# Reading a nanobody interface on a GntR-type helix-turn-helix protein

The target, an HTH GntR-type domain-containing protein: MLIRTDATSDVPLFAQIAASVRADAVARRLRPGDRLPSAREVASALGINLHTVLHAYQQLRDEGLVSMHRGRGAVVTAAADRLAELQPDIADIVARARERGLSRQALAALIHHTSEPEESP

The starting nanobody: QVQLVESGGGLVQAGGSLRLSCAASRSLSDNMLMGWYRQAPGKQRELVADITYGGSTNYADSVKGRFTIARDNAKNTAYLQMNSLKPEDTAVYYCNAKFATLPSLQLWGQGTQVTVSS

Structure prediction before any mutation:
Amino acid sequence: MLIRTDATSDVPLFAQIAASVRADAVARRLRPGDRLPSAREVASALGINLHTVLHAYQQLRDEGLVSMHRGRGAVVTAAADRLAELQPDIADIVARARERGLSRQALAALIHHTSEPEESP
Amino acid sequence: QVQLVESGGGLVQAGGSLRLSCAASRSLSDNMLMGWYRQAPGKQRELVADITYGGSTNYADSVKGRFTIARDNAKNTAYLQMNSLKPEDTAVYYCNAKFATLPSLQLWGQGTQVTVSS
């Protein structure tokens, strides 16, 4: 499934951009060592604020999915393969939730509660 | 935000022709493809044709020989010439632009209706 930027969505634009990169990694359309378009190129082509694209790329970097390099820009890491390896398990959980009548929204909420970051005191 | 604006849709008899245009509101990167997708009622959106900045084309099998995609980079516009139209070509046609290297990050137009009567 291709994820697209949608200015009418209530999802923040930087999150839509980050989700697109994750979707391409999960589908193995982005592989370790691949370069993303530069943040300036994306911002110019989409007609959006450069800060928005940088925010998305920074989030992906903080997640370990991309690394930032002078001259090469944002490069996909080995984490892309680890994400893609989880896809069969996620598909199985989604199918089992559907059998139990759980919505995708309910399943997403369960994932969020399970995966919330540990907070420091 | 860049907008893609489709025009040229309408009602046409089977065997007829239409020319769709898609204008981008600003210059697109030369790493971006422009293309056309279509969605008929109750069906999934499918690729019709796309074209690289350099002019390389790709067509769905169902439209090869009948449809021609072209691109004018100076005008930031893509064209879809649709000849020998059939009732099964009836759909909403969407303009699309995307980076080849990040294909899930896409721009979409609002769509233009093409209706082919028998």

The site combines helical target residues, including I17, S20, V21, D24, E41 and S44 to L46, with loop residues such as M1 to T5, R29, R35 to P37, G47 and I48. The nanobody meets it through CDR3, CDR1 and parts of the framework. Numbering runs sequentially along each chain, without an antibody scheme.

Every structure and outcome here comes from computer prediction, not from an assay. Each variant is built on the current lead, the best design so far, and compared with it.

## 1. Q106K

Given Q106K, the variant is expected to fall short of the starting design in binding. The CDR3 glutamine rests against the target's L2, whereas lysine only grazes L2 and I3. Binder S29 also stops leaning on target E41. A positive charge may be unwelcome on a target segment that already carries R4.

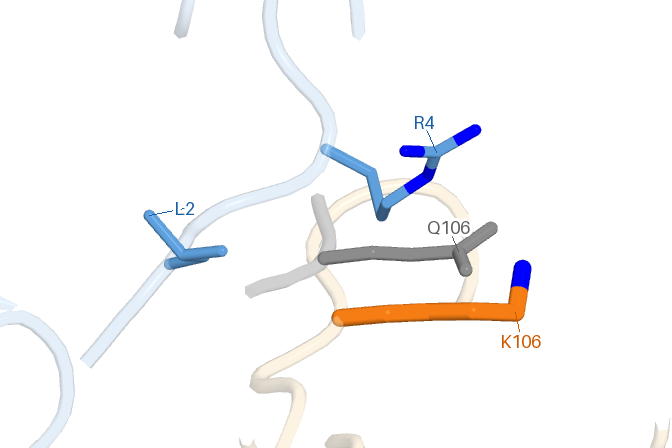
Q106K near target L2 and R4, with the old side chain gray, the new one orange and target residues blue. Each close-up shows one of several predicted models, with close polar atoms joined by dashes; a bond that most other predictions lack is treated as absent in the text.

## 2. S104T

The S104T variant is predicted to bind less avidly than the current lead. This CDR3 serine hydrogen-bonds to the target's D24 and R29, with backbone-mediated bonds to S20 and D24. Threonine keeps most of this but drops the bond to S20. The binder's first residues gain some contact, while CDR1 loses contacts with target E41 and G47. The extra methyl group may shift how the nanobody sits.

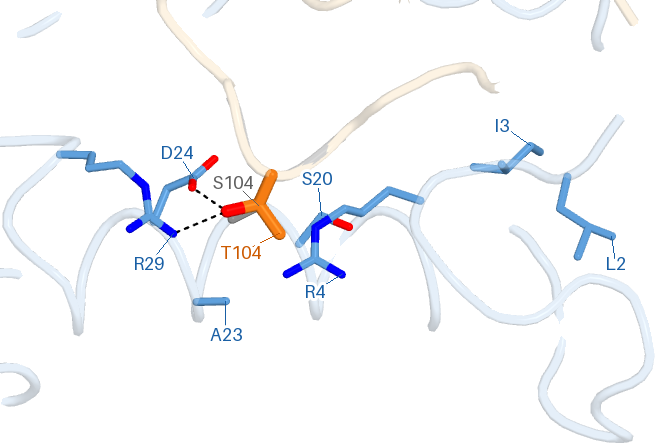
S104T with target S20, A23, D24 and R29 among the surrounding residues.

## 3. R26K

With R26K, predicted binding weakens. In CDR1, arginine hydrogen-bonds to the backbone of target S44 and lies against G47. Lysine makes no lasting contact, and binder S29 again loses its packing with target E41. Preserving the positive charge does not appear to be enough.

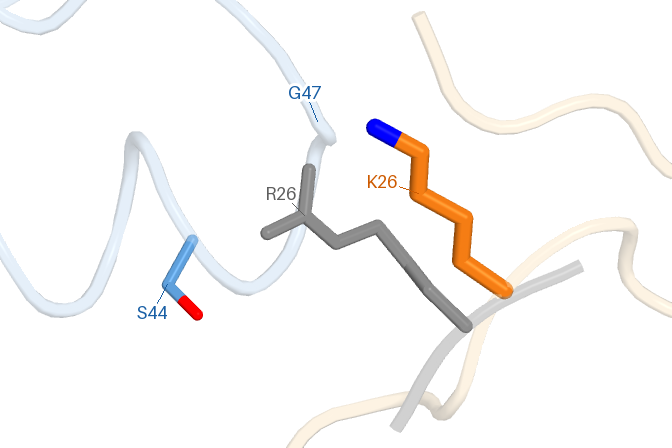
R26K beside target S44 and G47.

## 4. S104G

S104G renders the binder less sticky in the model, and the variant has no reliable placement on the target. Glycine removes the hydroxyl that can bond to target D24 and R29 and makes the loop more flexible. Together with the threonine result, this suggests a position that needs a hydroxyl but tolerates little extra bulk.

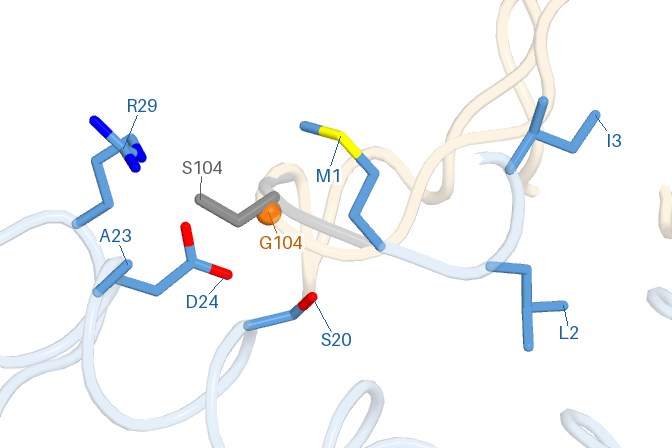
S104G near target S20, A23, D24 and R29.

## 5. L107I

The predicted grip of the L107I variant tightens, and it becomes the current lead. Both side chains sit against the target's L46. The new contact is next door, where binder Q106 forms a backbone-to-backbone hydrogen bond with target I3. Isoleucine favors extended backbones, which may help this end of CDR3 pair with the target's N-terminal segment.

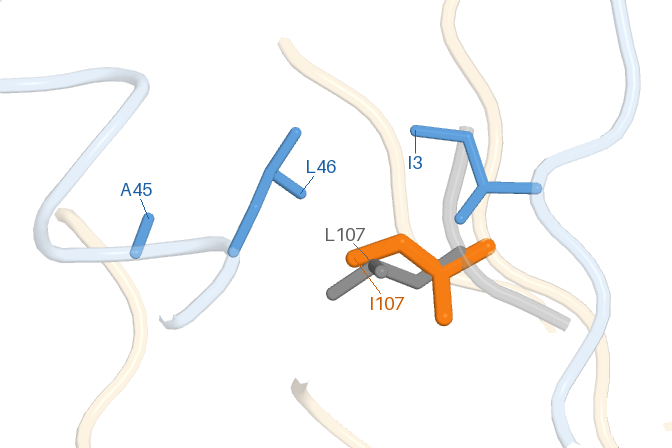
L107I with target I3, A45 and L46.

## 6. S27G+S104A+L105Y

For S27G+S104A+L105Y, the prediction is a large impairment, with no dependable binding arrangement. In the lead, binder S27 only brushes target A45, S104 makes its hydrogen bonds, and L105 nestles against target I3, I17 and S20. Losing the hydroxyl at 104 or crowding that largely nonpolar patch with tyrosine could each be costly, but this variant cannot separate the three substitutions.

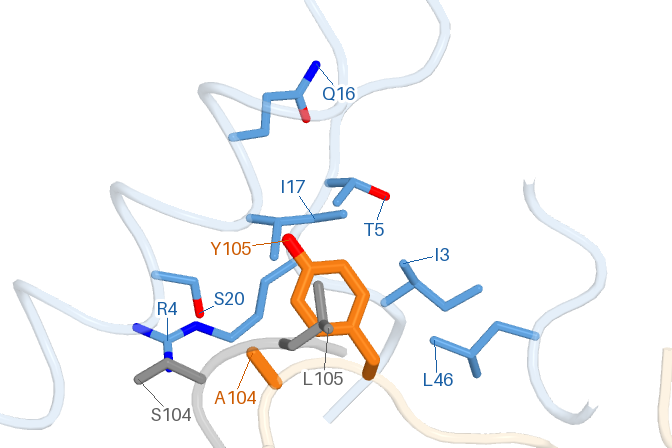
L105Y and S104A near target I3, I17, S20 and L46.

## 7. S29G

Given S29G, the variant is expected to surpass the current lead in binding, and it takes over. The CDR1 serine touches and hydrogen-bonds to the target's E41, while glycine makes no steady contact. However, binder M32 now settles against target A45. Glycine may let the loop adopt a shape that is worth more than the lost bond, which probably competed with water anyway.

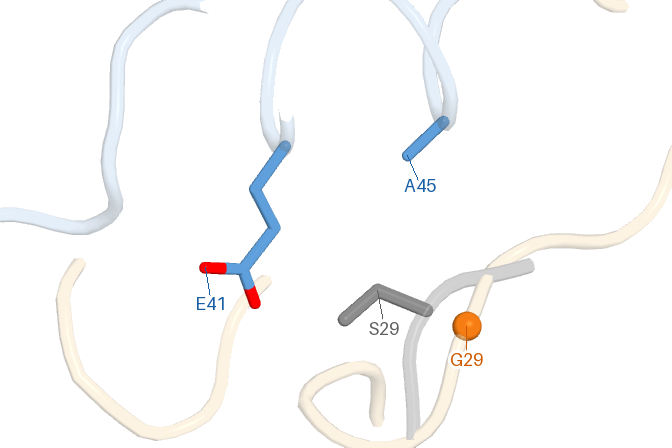
S29G near target E41 and A45.

## 8. R26Y+S27W+S104E

The R26Y+S27W+S104E variant is predicted to bind far less avidly than the current lead, and the model cannot place it with confidence. Two bulky rings enter CDR1, one replacing the arginine that bonds to target S44. In CDR3, glutamate puts a longer, negative side chain near the target's acidic D24. Any of these could contribute.

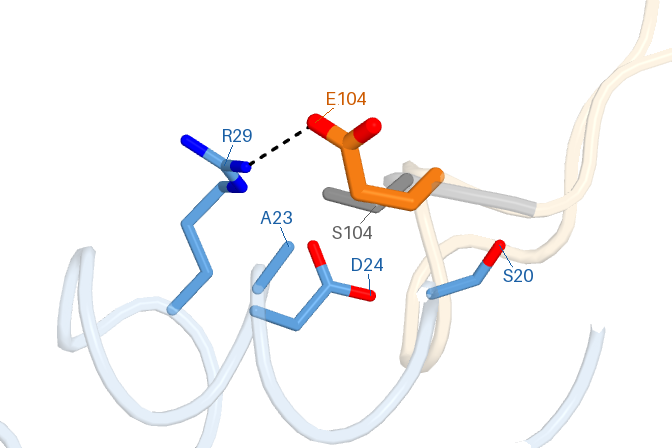
S104E with target S20, A23, D24 and R29.

## 9. L102Y

With L102Y, predicted binding weakens sharply, and no trustworthy complex emerges. The CDR3 leucine fits among the target's V21, D24 and P37. Tyrosine is longer and more rigid and ends in a polar group, so it probably cannot use the same space.

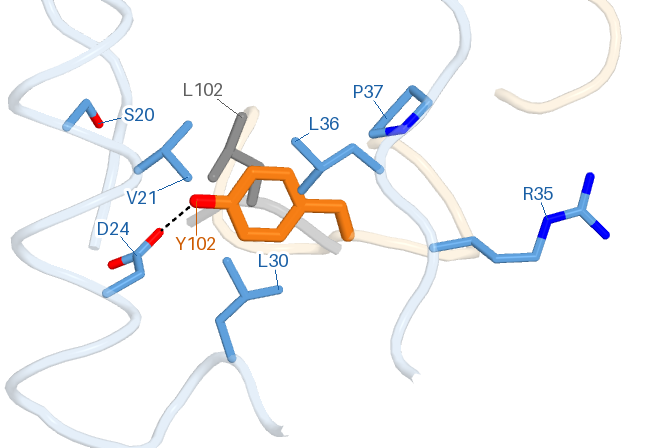
L102Y among target residues including V21, D24, L30 and P37.

## 10. L28F

L28F makes the binder no more or less sticky in the model, so the lead stays. Leucine at this CDR1 position hardly reaches the target's A45, whereas phenylalanine lies firmly against it. Meanwhile, binder N31 loses its hydrogen bond to target E41. The gain and loss may roughly cancel.

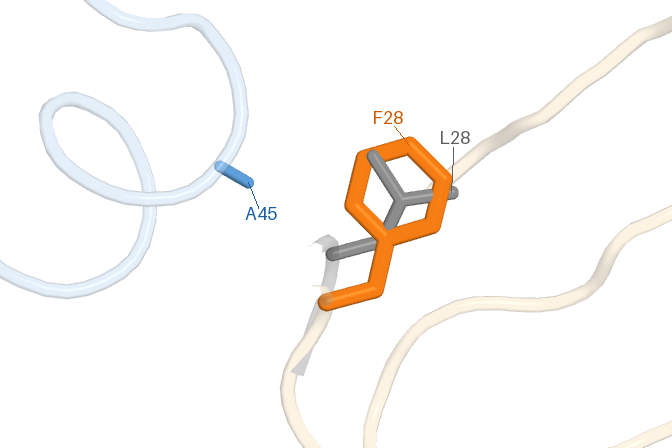
L28F beside target A45.

## 11. L28V

The predicted grip of the L28V variant loosens considerably. Valine, like leucine, only skims the target's A45, so the contacts do not explain the drop. Since phenylalanine is tolerated, a shorter side chain that branches near the backbone may support CDR1 poorly.

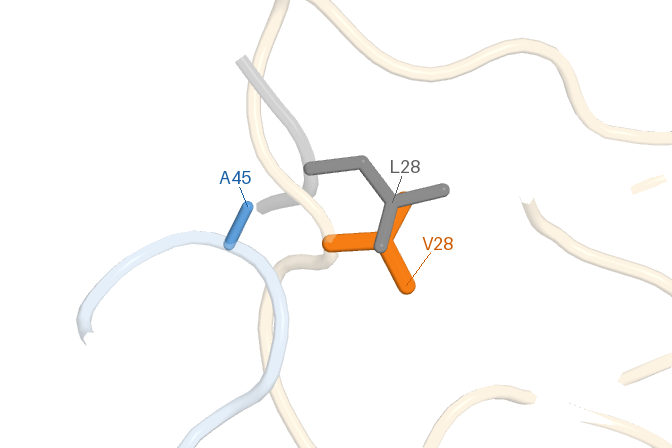
L28V beside target A45.

## 12. R26K

R26K, now on the lead carrying L107I+S29G, is predicted to be a major impairment. Arginine's bond to the target's S44 backbone and its packing against G47 give way to glancing contacts from lysine. Binder W108 gains contact with target R4, apparently without compensating. On both backgrounds, lysine fails to keep the hydrogen bond.

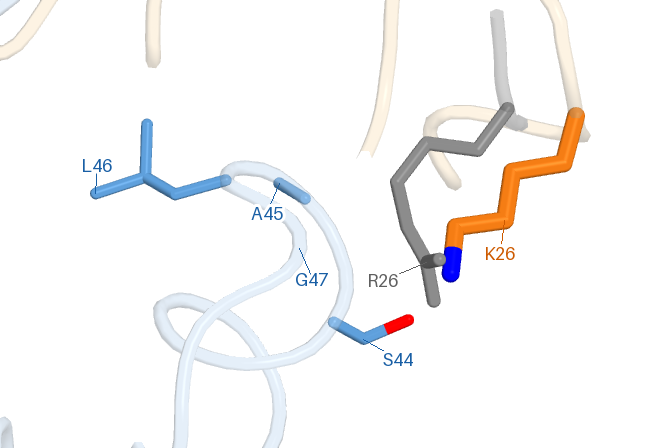
R26K along target S44, A45, L46 and G47.

## 13. S27G

Given S27G alone, the variant is expected to fall far short of the current lead in binding. Serine makes only faint contact with target S44 and A45, and glycine makes none that persists. Neighboring binder R26 loses its bond to target S44, although W108 again reaches target R4. Serine may help hold CDR1 in shape, so this substitution could also have contributed to the loss in variant 6.

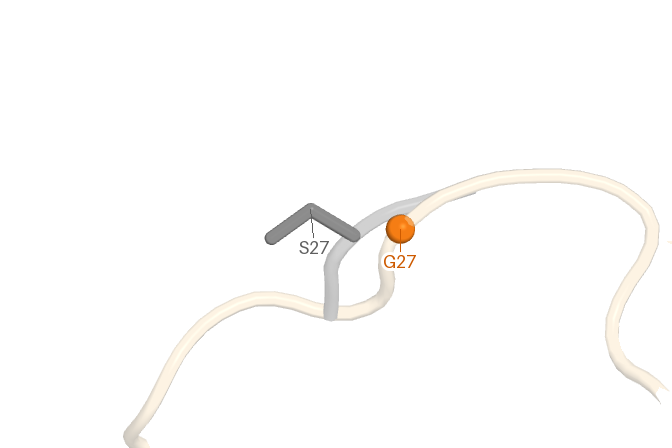
S27G, with no target residue close enough to be drawn.

## 14. F99G

The F99G variant is expected to bind far less avidly than the current lead, and its position on the target is uncertain. The CDR3 phenylalanine spans the target's P37, E41, V42 and A45. Glycine removes the whole ring, presumably leaving a gap over this largely hydrophobic patch.

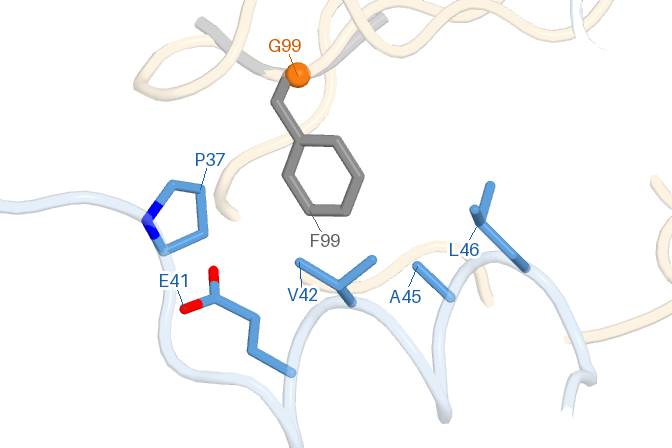
F99G laid onto the earlier design's pose, with target P37, E41, V42, A45 and L46.

## 15. S27A

With S27A, predicted binding weakens greatly. Alanine loses serine's slight contact with target S44 and A45, which seems too little to explain the result. Since both alanine and glycine fare badly, the serine hydroxyl may have a structural role within the binder.

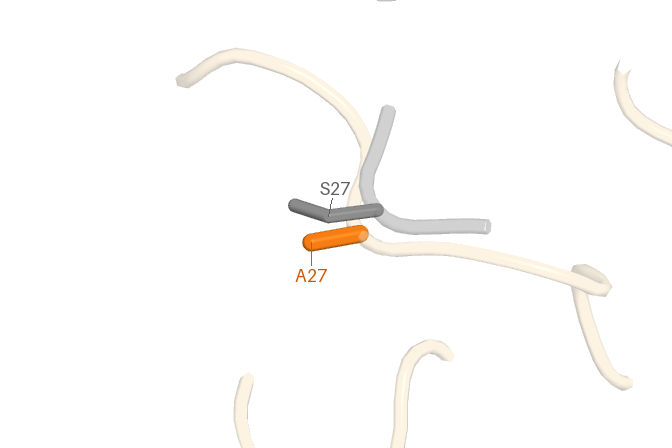
S27A, with no target residue near enough to appear.

## 16. L28F+T101N+P103I

L28F+T101N+P103I renders the binder stickier in the model, and this variant becomes the current lead. As before, F28 lies against target A45 and binder N31 loses its bond to target E41.

In CDR3, T101 only brushes target L30 and P37, whereas asparagine hydrogen-bonds to the R35 backbone and rests on P37. At binder position 103, proline's packing against target D24 and R29 gives way to a backbone hydrogen bond with D24, plausibly through the NH that proline lacks. Binder L102 also gains contact with target S20. L28F alone makes little difference, which points toward the CDR3 pair, but neither member is tested separately.

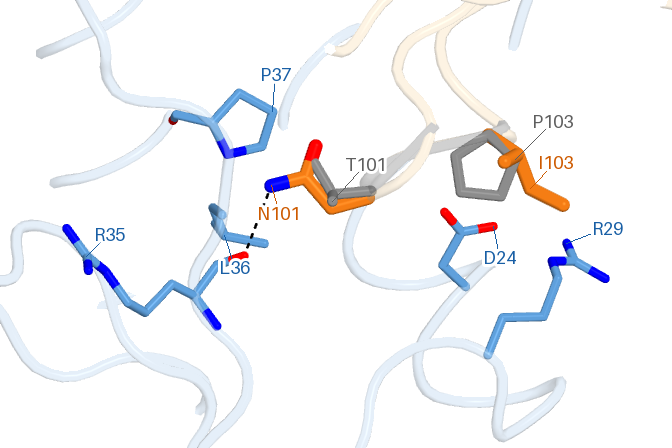
T101N and P103I with target D24, R29, R35, L36 and P37.

## 17. R26N

The predicted grip of the R26N variant neither tightens nor loosens, and the lead keeps its arginine. Asparagine gives up the packing against target G47 but preserves the hydrogen bond to the S44 backbone. Set beside the lysine results on earlier leads, this suggests that the bond matters more than the charge.

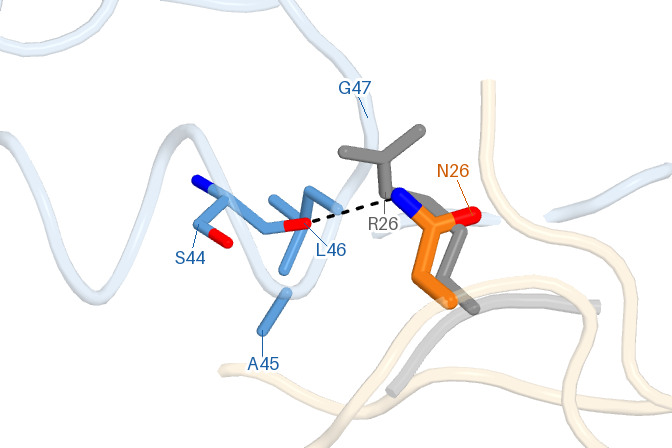
R26N along target S44, A45, L46 and G47.

## 18. Q106D

In the model, Q106D is a probable impairment. Aspartate keeps the backbone pairing with the target's I3, so that bond does not explain the loss. Elsewhere, binder F99 loses contact with target L46, and binder L102 trades target S20 for D24, hinting at a shift in CDR3. With lysine also unfavorable, a neutral side chain seems to suit position 106.

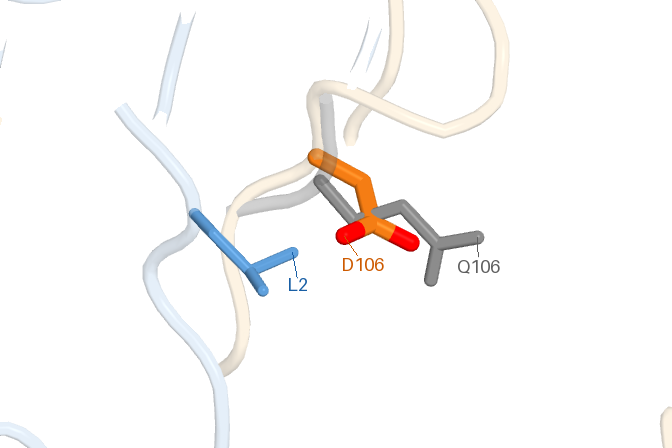
Q106D beside target L2.

## 19. F99N

Given F99N, the variant is expected to fall far short of the current lead in binding, and the model finds no convincing way to dock it. In this lead, the ring covers target P37, E41, V42, A45 and L46. Asparagine is smaller and polar and, like glycine, probably leaves that surface poorly covered.

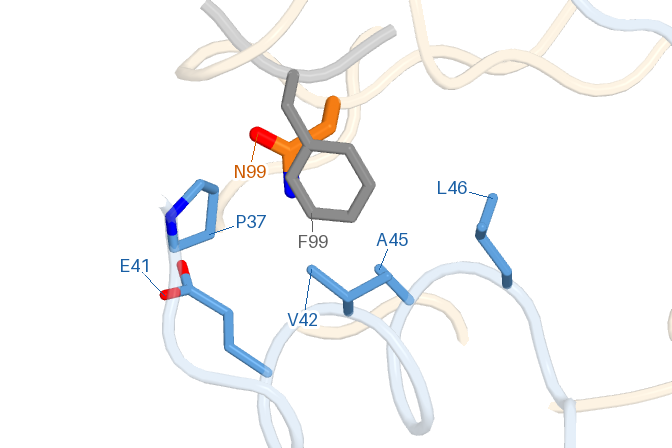
F99N with target P37, E41, V42, A45 and L46.

## The best design

The best design overall is variant 16, which carries L28F+S29G+T101N+P103I+L107I. It is predicted to bind far better than the starting nanobody, and its interface is modelled with confidence.

Its sequence: QVQLVESGGGLVQAGGSLRLSCAASRSFGDNMLMGWYRQAPGKQRELVADITYGGSTNYADSVKGRFTIARDNAKNTAYLQMNSLKPEDTAVYYCNAKFANLISLQIWGQGTQVTVSS

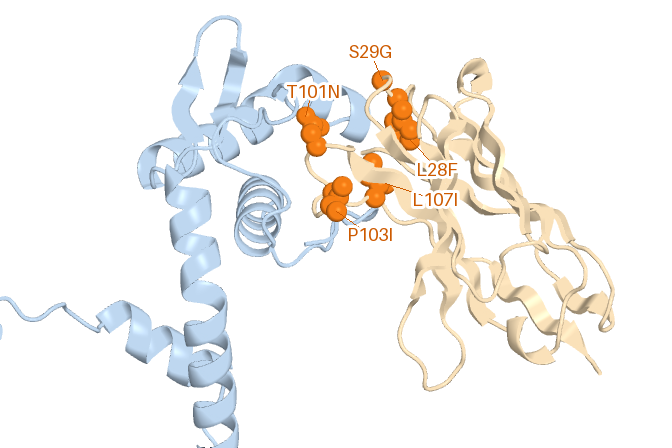
The whole final complex, with the target pale blue, the binder pale orange and the side chains that differ from the start as orange spheres.

## What this target wants from a binder

The predictions favor a CDR3 with closely fitted hydrophobic side chains. Binder position 99 wants a large nonpolar group such as phenylalanine over the target's P37, V42, A45 and L46. Leucine suits 102, against target V21 and P37, and isoleucine is preferred to leucine at 107, against target L46. Binder L105 covers target I3 and I17, though it is never changed alone.

They also favor well-placed hydrogen bonds: serine at 104 to target D24 and R29, and a neutral glutamine at 106, whose backbone pairs with target I3. Binder N101 and I103 add bonds to target R35 and D24, with support only as part of a combination.

In CDR1, the favored choices are arginine or asparagine at 26 to reach the target's S44 backbone, serine at 27, leucine or phenylalanine at 28, and glycine at 29. Hydrogen bonds to target E41 appear dispensable.

The predictions argue against shrinking F99, putting tyrosine at 102, replacing S104 or charging position 106. They also disfavor lysine at 26, glycine or alanine at 27 and valine at 28, so even binder residues that scarcely meet the target deserve care.